Biochemist: The target is a right-handed beta helix domain-containing protein from Tetrasphaera, possibly one domain of it, and the binder is a nanobody. Residues are numbered sequentially along each chain.
Target sequence: MMTVKNNILLHNNHNRIGVFDNTVRGGIQVAGNDSPAIRLRNNTVGHNMALRNNDVKIAFVAKNNTIGGQGQCFGNDIAPTGSGNTAGGGLTGQCTNLD
Starting nanobody, the first parent: QVQLVESGGGLVQAGDSLRLSCAASGRTSSLKIVAWFRQAPGKEREFVAAIWLLFERPYYADSVRGRFTISKDNAKNTVNLRMNSLKSEDTAIYYCAAALRNILTHYRRPEAYDYWGQGTQVTVSS

Modelled complex:
């Protein structure tokens, strides 16, 4: 494997969240945030990308993420928008149209 | 441009094991996913297993999970399919396929793959 990054966990943030151009062997979890915007672009994730229980006021975007496991979107005030996301375990919940 | 050549097929009895290899040549550094498909006479080509090369993450059809193992051999630059507990239902021509893009949503679909081998016959007698 070319990458050694473990996981990305973003929890209880109140400012804008941007997760860009990461290669992660494990998972990405963005959970319990109260943010004006959450954007995830061009990430390569070995396991799951989970977007859970976020209160997002202006923009919630997931674009061009490559996910070995599931893309999971649950309990968010608004559904993320975007395109070009691929998930070997499927896109689930509020993520199903992000393909 | 990539060429794929399968090897390791043959005639075996139910319960036996067999190992298939897919050798890739040409511009192989651009490959993202390698898969095995199979086709029995009179049937459509069906997905067997795939490997996401970046993280060597495997994916399996339900009918082979627990019996087959897909893996990458970095020393030989091959993708191998070890088939244990073979059944007569596994009789088919096995094809190696490779994709230039991370088609992870569609790894079960033959049309998502850019390159194909010529196939190797596996015959499992009862």
């Amino acid at each position: 494997m070319m990458t050694v990054k473990n996981n990305i966990l973003l929890h209880n943030n109140h400012n804008r969240i941007g997760v860009f151009d990461n290669t992660v062997r494990g998972g990405i979890q963005v959970a319990g945030n109260d943010s004006p915007a959450i954007r995830l672009r061009n990430n390569t994730v070995g396991h799951n990308m989970a977007l859970r229980n976020n209160d997002v006021k202006i923009a919630f975007v997931a674009k061009n993420n490559t996910i070995g496991g599931q893309g999971q979107c649950f309990g968010n005030d608004i559904a993320p928008t975007g395109s070009g996301n691929t998930a070997g375990g499927g896109l689930t919940g509020q993520c199903t149209n992000l393909d | 441009q990539v060429q794929l050549v399968e090897s390791g097929g043959g005639l075996v009895q139910a319960g036996d094991s067999l190992r298939l290899s897919c050798a890739a040549s040409g511009r192989t550094s651009s490959l993202k996913i390698v898969a095995w498909f199979r086709q029995a006479p009179g049937k459509e080509r069906e997905f067997v297993a795939a490997i996401w090369l970046l993280f060597e993450r495997p994916y399996y059809a339900d009918s082979v999970r627990g019996r087959f193992t897909i893996s990458k051999d970095n020393a030989k630059n091959t993708v191998n399919l070890r088939m244990n507990s073979l059944k007569s239902e596994d009789t088919a021509i096995y094809y190696c396929a490779a994709a230039l893009r991370n088609i992870l949503t569609h790894y079960r679909r033959p049309e998502a793959y850019d390159y194909w081998g010529q196939g190797t016959q596996v015959t499992v007698s009862s």

Structural biologist: All the structures and effects we discuss come from a prediction model; none has been tested by experiment.

Biochemist: Start with the mutant F55→Y/T105→I. F55, in CDR2, packs against the target's M1, T23, V24, R25 and G46. T105, in CDR3, only grazes N85, T86, A87 and D99. What is the net effect on binding?

Structural biologist: A large net loss in predicted binding, so the parent stays. The model cannot place Y55 or I105 dependably, so there are no new contacts to read. One possible reason is that tyrosine brings a polar hydroxyl to a spot where phenylalanine was purely hydrophobic, but the two replacements came together and neither can be blamed alone.

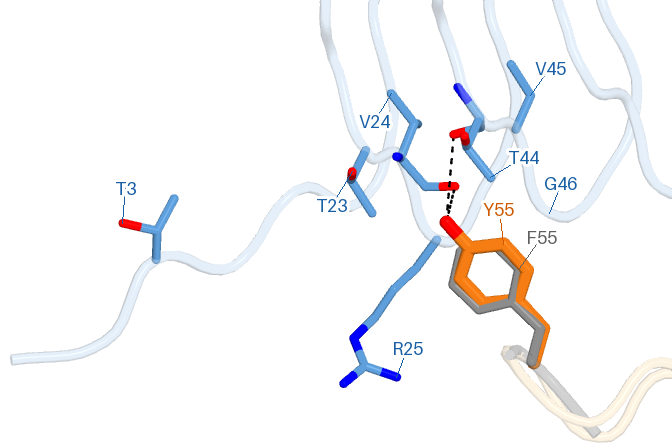
Close-up of F55→Y, with the old side chain in gray, the new one in orange and target residues in blue, including V24, R25 and G46. In every panel, a dashed line is a polar contact in that particular model; some don't hold up in repeat predictions, and the text doesn't count them.

Biochemist: Next is L54→F/F55→I, two neighbors in CDR2. L54 makes only slight contact with the target's M1 and T44, while F55 has the contacts you just heard. Does this mutant weaken or strengthen the association?

Structural biologist: It is predicted to weaken it, plainly but not drastically. F54 now packs on T23, V24, R25, T44 and G46, and its backbone hydrogen-bonds to R25. I55 keeps only R25 and G46, and R57 of the binder gains a hydrogen bond to H47. The new phenylalanine seems to take over part of the old one's place, perhaps without making up for the aromatic surface lost at 55.

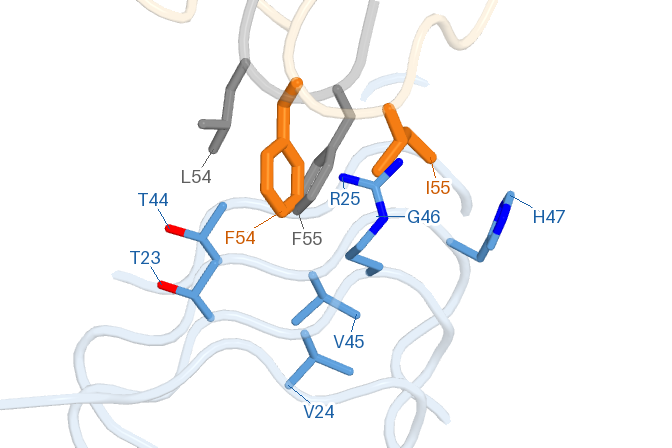
Close-up of L54→F/F55→I, with target residues including T23, V24, R25, T44 and G46.

Biochemist: Same parent, now a single replacement in CDR3: L104→G. The leucine lightly touches the target's T66, I67, G68, T86, A87 and G88. How would you describe the impact?

Structural biologist: Negative, most likely, and clearly so in the model. G104 keeps only faint contact with T86, A87 and G88. Glycine has no side chain, so the likely cost is the hydrophobic surface leucine offered. As nothing else changed, this effect does belong to position 104.

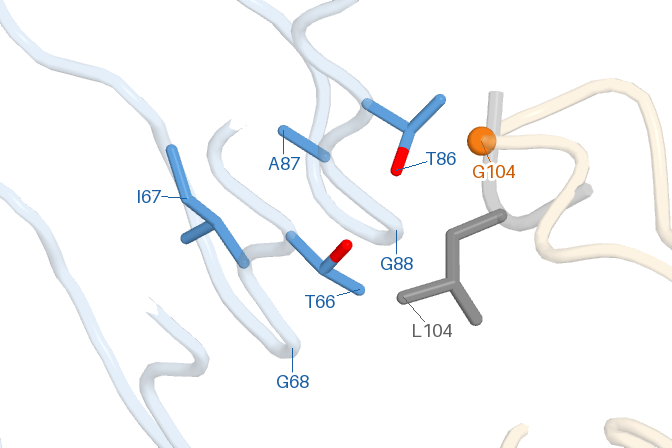
Close-up of L104→G, with target residues T66, I67, G68, T86, A87 and G88.

Biochemist: Back to CDR2 with F55→L/R57→D. F55 covers the target's T23, V24 and R25 among others. R57 packs on G68, and its side chain hydrogen-bonds to that glycine's backbone. Is this mutant bad news for binding?

Structural biologist: Yes, predicted binding suffers badly, and the parent is kept. Neither L55 nor D57 gets a reliable position. Leucine is smaller than phenylalanine and not aromatic, and aspartate reverses arginine's charge. Either could contribute, but the pair doesn't tell us which matters more.

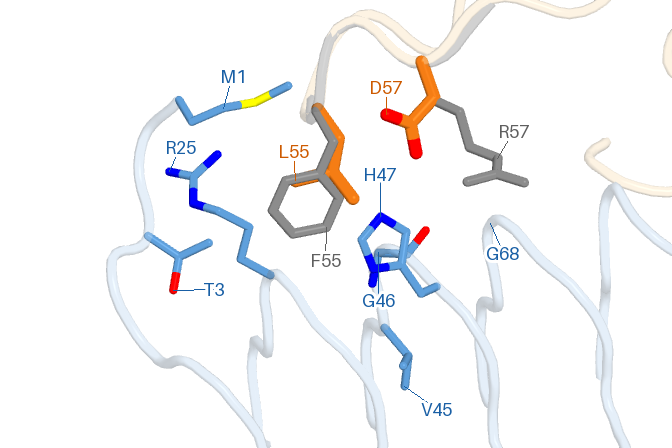
Close-up of F55→L/R57→D, the variant laid onto the earlier design's pose, with target residues including R25, G46 and G68.

Biochemist: Now I103→N in CDR3. In the parent, I103 has no lasting contact with the target. Is binding lost?

Structural biologist: No, the model expects a gain, so this mutant becomes the new parent. N103 doesn't touch the target either. The changes are next door: the backbone of N102 gains a hydrogen bond to T86, and L104 now packs on T66. The benefit therefore looks indirect, perhaps because a polar side chain is more at home than a greasy one at a position that isn't buried against the target.

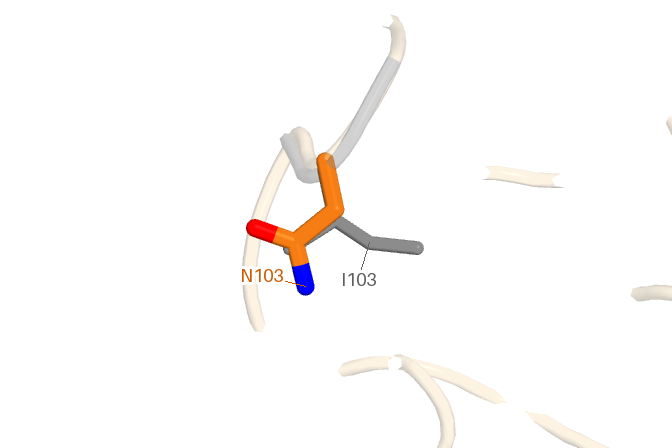
Close-up of I103→N, where no target residue is close enough to be drawn.

Biochemist: With N103 in place, take F55→V/Y59→K, both in CDR2. F55 now packs on the target's V24, R25 and G46. Y59 packs on G88, and its side chain hydrogen-bonds to the backbone of G68. What is the net effect?

Structural biologist: A net loss, predicted to be large. The model is unsure where V55 and K59 go. Both positions give up an aromatic ring, which may be the common thread, though the separate costs can't be worked out from this mutant.

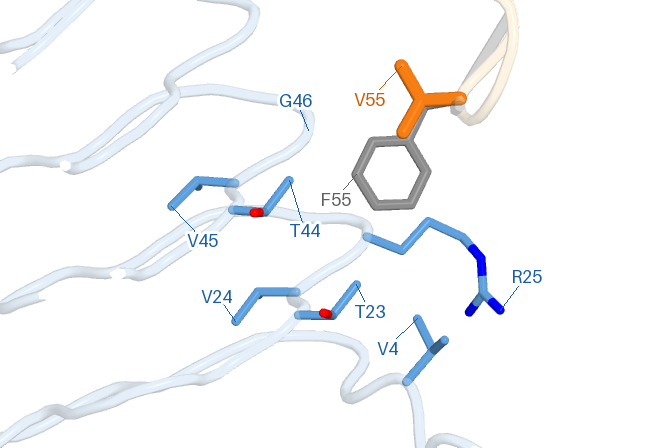
Close-up of F55→V, the variant laid onto the earlier design's pose, with target residues including V24, R25 and G46.

Biochemist: Then F55→L/L104→V, from the N103 parent again. F55 has the same three partners, and L104 packs on the target's T66. Weaker or stronger?

Structural biologist: Much weaker, by prediction. L55 moves to T44 and V45, leaving V24, R25 and G46. V104 actually reaches more residues: T66, T86, A87 and G88. Elsewhere L54 picks up M2, but Y59 loses its packing on G88, and N102 loses both its packing on T66 and its backbone bond to T86. The smaller side chains may fill their sites less well, but which replacement sets off the wider losses is unknown.

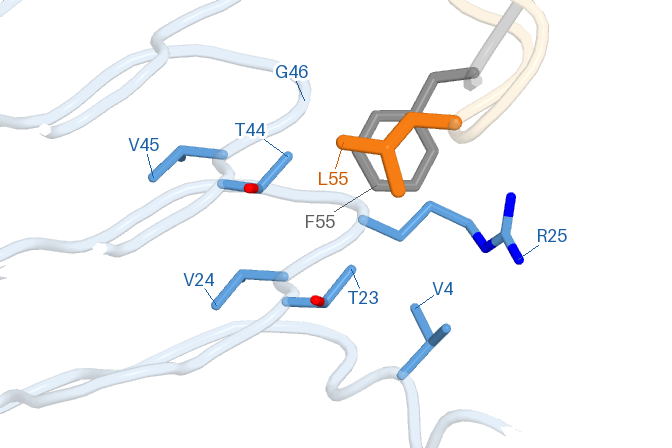
Close-up of F55→L, with target residues including V24, R25, T44, V45 and G46.

Biochemist: Consider N102→Q/L104→Q in CDR3. N102 packs on the target's T66 and uses its backbone to bond to T86; L104 packs on T66. How would you describe the impact?

Structural biologist: Negative, most likely, and strongly so; the parent holds. Q102 keeps T66 but not the bond to T86. Q104 touches T66, T86 and A87, while F55 adds T23. Against that, T105 loses its side-chain hydrogen bond to the backbone of A87, and Y107 loses its packing on G88. Q104 has more contacts than the leucine, so quantity isn't the answer; a polar amide may simply suit this site less than a hydrophobic side chain.

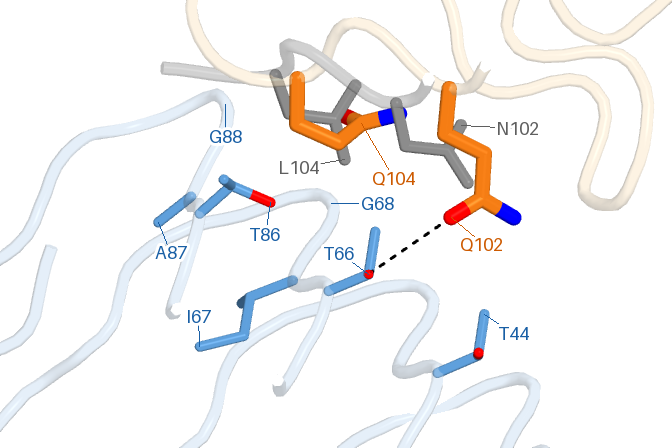
Close-up of N102→Q/L104→Q, with target residues including T66, T86, A87 and G88.

Biochemist: R57→K/Y59→I returns to CDR2. Both parent side chains hydrogen-bond to the backbone of the target's G68; R57 also packs on G68, and Y59 on G88. Is the mutant bad news?

Structural biologist: Yes, predicted binding drops steeply. No trustworthy placement emerges for K57 or I59. Lysine at least keeps the positive charge, whereas isoleucine's side chain cannot hydrogen-bond at all, so it can't replace the tyrosine's link to G68. That is a plausible cause, not an isolated one.

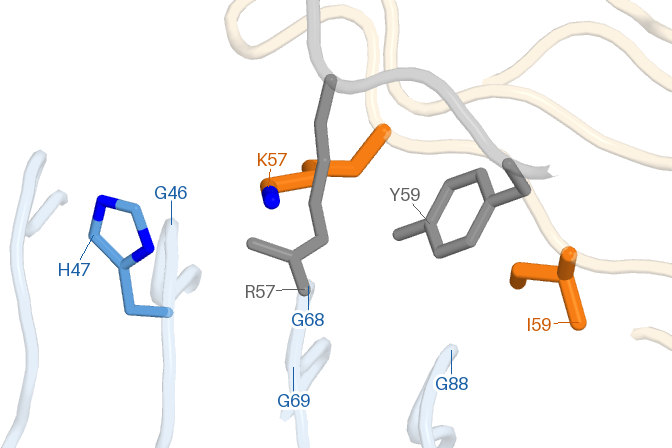
Close-up of R57→K/Y59→I, with target residues G46, H47, G68, G69 and G88.

Biochemist: Another CDR3 pair on the same parent: N102→G/L104→V. N102 has its packing on the target's T66 and its backbone bond to T86, and L104 has its packing on T66. Is binding lost?

Structural biologist: Yes, a large decline is predicted. G102 hardly meets T66 and no longer bonds to T86. V104 shifts to T86, A87 and G88, and F55 gains T23. Glycine leaves nothing at 102 to cover T66, which may hurt, but V104 changes the same area and the two can't be separated.

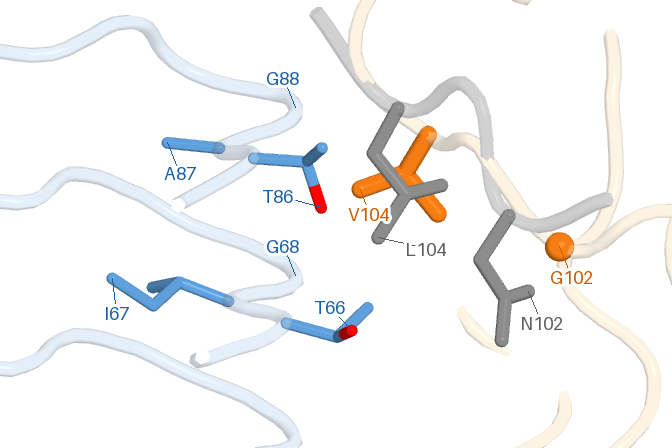
Close-up of N102→G/L104→V, with target residues T66, I67, G68, T86, A87 and G88.

Biochemist: L54→F/T105→S spans both loops. L54 barely meets the target's T44, and the side chain of T105 hydrogen-bonds to the backbone of A87. What is the net effect?

Structural biologist: A net gain in predicted binding, and this mutant takes over as the parent. F54 packs on M2, T23 and T44. S105 keeps the bond to A87's backbone and adds hydrogen bonds to T86, one of them from its own backbone. L104's backbone bonds to T86 as well. The larger aromatic side chain at 54 probably helps by covering more of the target, this time with F55 still present, though S105 may deserve part of the credit.

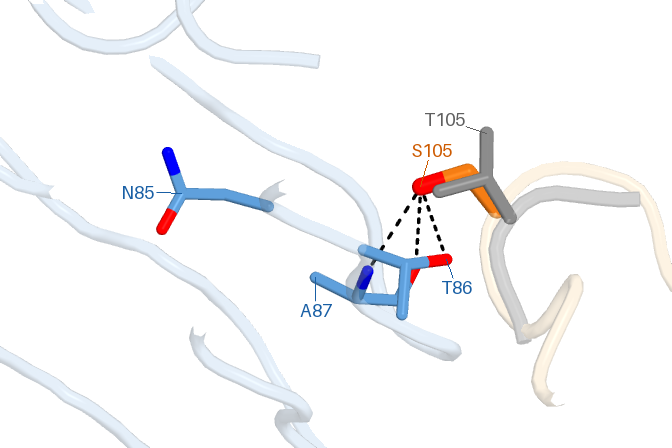
Close-up of T105→S, with target residues N85, T86 and A87.

Biochemist: From that parent, F55→R/L104→S. F55 now packs on the target's V24, R25, V45 and G46. L104 packs on T66, T86 and A87, with its backbone bonded to T86. Weaker or stronger?

Structural biologist: Far weaker, according to the model. Neither new side chain has a dependable position. Arginine would put a positive charge near the target's own R25, where repulsion is likely, and serine removes most of the hydrophobic surface at 104. The two effects remain entangled.

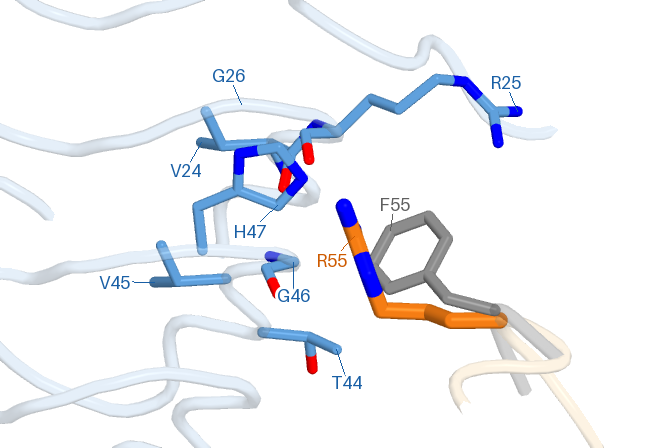
Close-up of F55→R, the variant laid onto the earlier design's pose, with target residues including V24, R25, V45 and G46.

Biochemist: What about K32→D in CDR1 with L100→S in CDR3? Neither parent residue has a stable contact with the target. How would you describe the impact?

Structural biologist: Negative, most likely, to a clear but moderate degree, so the parent remains. D32 and S100 make no stable contact either. N102 gains a hydrogen bond to T66, while L104 loses its packing on A87. These small shifts don't really explain the result, and the pair leaves the responsible position open.

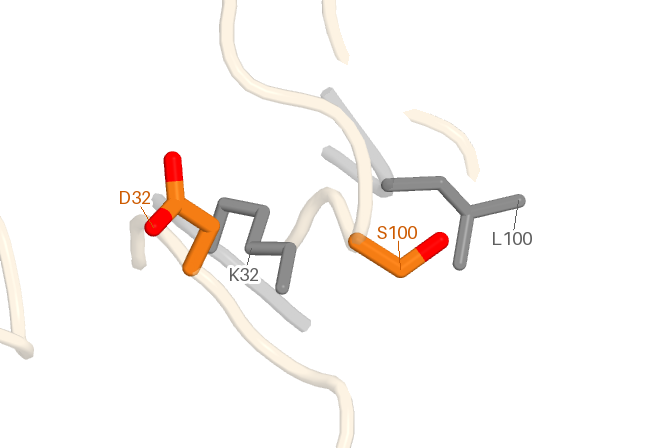
Close-up of K32→D/L100→S, where no target residue is close enough to be drawn.

Biochemist: L104→I is a subtle single replacement. The leucine packs on the target's T66, T86 and A87, and its backbone bonds to T86. Is it bad news?

Structural biologist: Yes, predicted binding suffers plainly. I104 keeps the backbone bond and packs on T86, A87 and G88, but gives up T66. R57 also loses a side-chain bond to the backbone of G46. The two residues are equally large and similarly greasy, so the shape of the side chain probably matters here, not hydrophobicity alone.

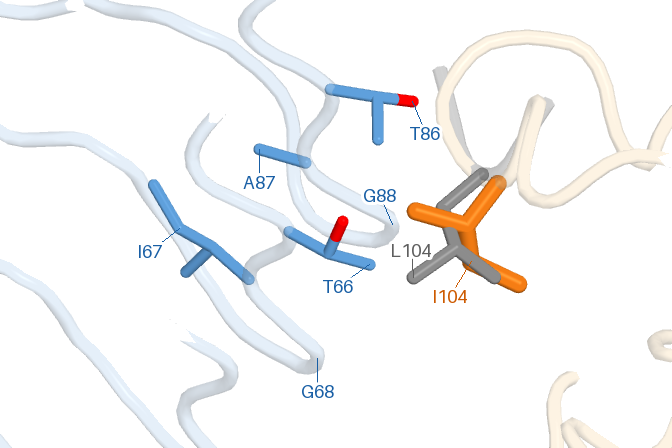
Close-up of L104→I, with target residues T66, I67, G68, T86, A87 and G88.

Biochemist: Try A99→S/S105→N, both in CDR3. A99 has no firm contact with the target. S105 bonds to T86 and, through its side chain, to the backbone of A87. Is binding lost?

Structural biologist: No, it is predicted to be preserved, about level with the parent, which is therefore kept. S99 still has no firm contact. N105 bonds through its side chain to the backbones of N85 and A87, holds the backbone bond to T86 and packs on T86. L104 loses T66. Asparagine is another polar side chain able to hydrogen-bond, which may be why little changes.

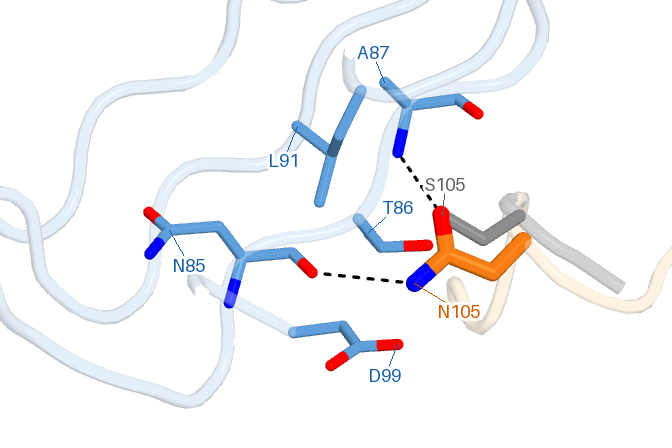
Close-up of S105→N, with target residues N85, T86, A87, L91 and D99.

Biochemist: F54→L/L104→F takes the aromatic ring out of CDR2 and puts one into CDR3. F54 packs on the target's M2, T23 and T44; L104 on T66, T86 and A87. The net effect?

Structural biologist: A large net loss in predicted binding. L54 only brushes M2 and T44. F104 spreads over T66, I67, T86, A87 and G88, and W52 gains G46. However, F55 loses V45, R57 loses its bond to G46's backbone, and S105 loses its backbone bond to T86. Phenylalanine may be too bulky at 104 for its neighbors to keep their places, but the loss of F54 could matter just as much.

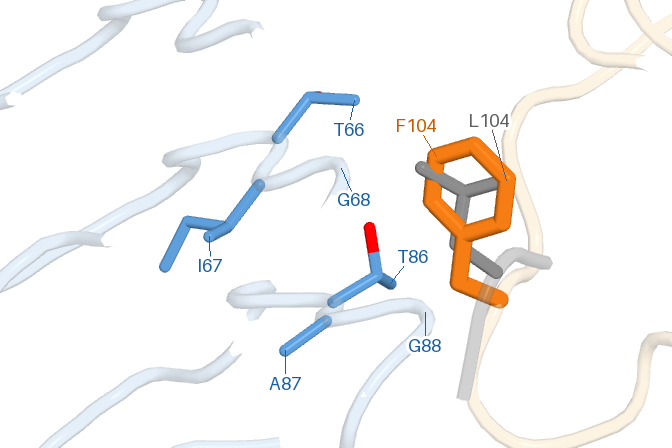
Close-up of L104→F, with target residues T66, I67, G68, T86, A87 and G88.

Biochemist: Y59→F/L104→Q, then. Y59 hydrogen-bonds through its side chain to the backbone of the target's G68 and packs on G88. L104 has the contacts you just described. Weaker or stronger?

Structural biologist: Much weaker, by prediction, and no change of parent. The model commits to no clear position for F59 or Q104. Phenylalanine keeps the ring but lacks the hydroxyl, so it cannot make tyrosine's bond to G68. That may count against it, alongside the polar replacement at 104.

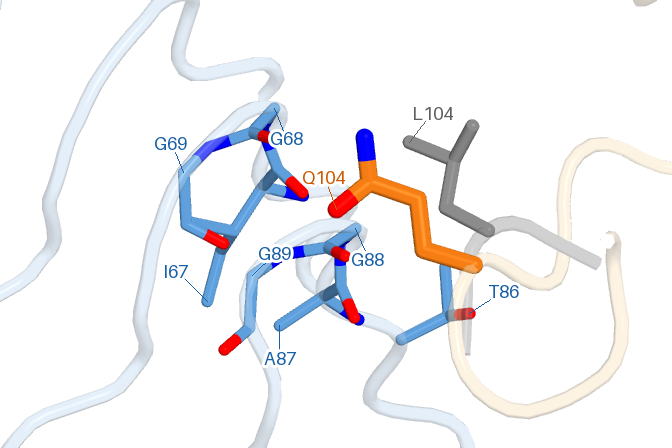
Close-up of L104→Q, the variant laid onto the earlier design's pose, with target residues including G68, T86, A87 and G88.

Biochemist: Now R57→A alone. The arginine's side chain bonds to the backbones of the target's G46 and G68, and it packs on G68. How would you describe the impact?

Structural biologist: Negligible, most likely; the model puts it level with the parent, which stays. A57 has no lasting contact with the target. Contacts alone would have suggested a loss, so they don't explain this result. The arginine's bonds may simply contribute little overall.

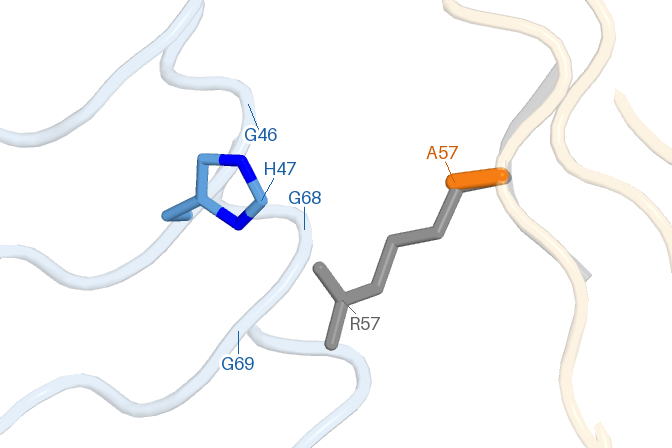
Close-up of R57→A, with target residues G46, H47, G68 and G69.

Biochemist: And R57→V/Y107→L? R57 has those same contacts, and Y107, in CDR3, packs on the target's G88. Is this one bad news?

Structural biologist: No, good news: predicted binding rises, and this mutant becomes the parent. V57 lightly touches G46 and G68, and L107 lightly touches G88. Elsewhere, F55 adds V4, and the side chain of R108 gains a hydrogen bond to the backbone of G88. That new bond may offset the lost ones, but the two replacements weren't separated, so the source of the gain is uncertain.

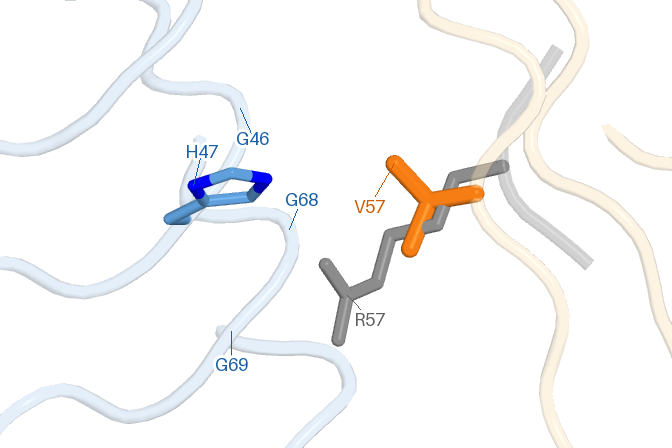
Close-up of R57→V, with target residues G46, H47, G68 and G69.

Biochemist: So which design is the overall best?

Structural biologist: That last mutant. It carries L54→F, R57→V, I103→N, T105→S and Y107→L, and its predicted binding is far better than the starting design's.
Final nanobody: QVQLVESGGGLVQAGDSLRLSCAASGRTSSLKIVAWFRQAPGKEREFVAAIWLFFEVPYYADSVRGRFTISKDNAKNTVNLRMNSLKSEDTAIYYCAAALRNNLSHLRRPEAYDYWGQGTQVTVSS

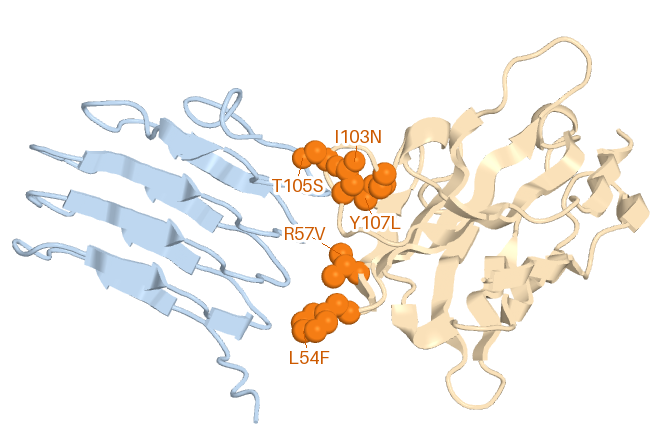
The whole final complex, with the target in pale blue, the binder in pale orange and the side chains that differ from the start as orange spheres.

Biochemist: What, then, does this target want from a binder?

Structural biologist: The predictions favor aromatic side chains from CDR2. F55 lies over V4, V24, R25 and the T44 to G46 loop, and every mutant that replaces it is predicted to be worse, whether with a smaller, polar or charged residue. Each of those also carried a second replacement, so the evidence is consistent but not clean. F54 adds cover on M2, T23 and T44, and appears useful when F55 stays. W52 packs on T44, V45, T66 and G68, but was never replaced, so its importance is only inferred.

Biochemist: And where the target offers mostly backbone?

Structural biologist: Y59 is the one to keep: it bonds to G68's backbone and packs on G88. Lysine, isoleucine and phenylalanine all accompany large predicted losses, though never alone. R57 looks dispensable, since alanine is neutral there and valine is part of an improved pair.

Biochemist: What about CDR3?

Structural biologist: The predictions favor leucine at 104, against T66, T86 and A87. Glycine and isoleucine are each worse on their own, and valine, glutamine, serine and phenylalanine all appear in much weaker pairs. At 105, a small polar residue that bonds to T86 and A87 seems right: serine and asparagine both do well, while isoleucine appears only in a poor pair. N102 is best left to cover T66, with the caution that it was only replaced together with L104. Asparagine suits 103 without touching the target at all.

Biochemist: And what should a designer avoid?

Structural biologist: On these predictions, avoid shrinking or charging position 55, removing Y59's hydroxyl or ring, and putting polar or bulkier side chains at 104. Don't judge by contacts alone, either: some mutants gain contacts at the replaced position and are still predicted to bind less well.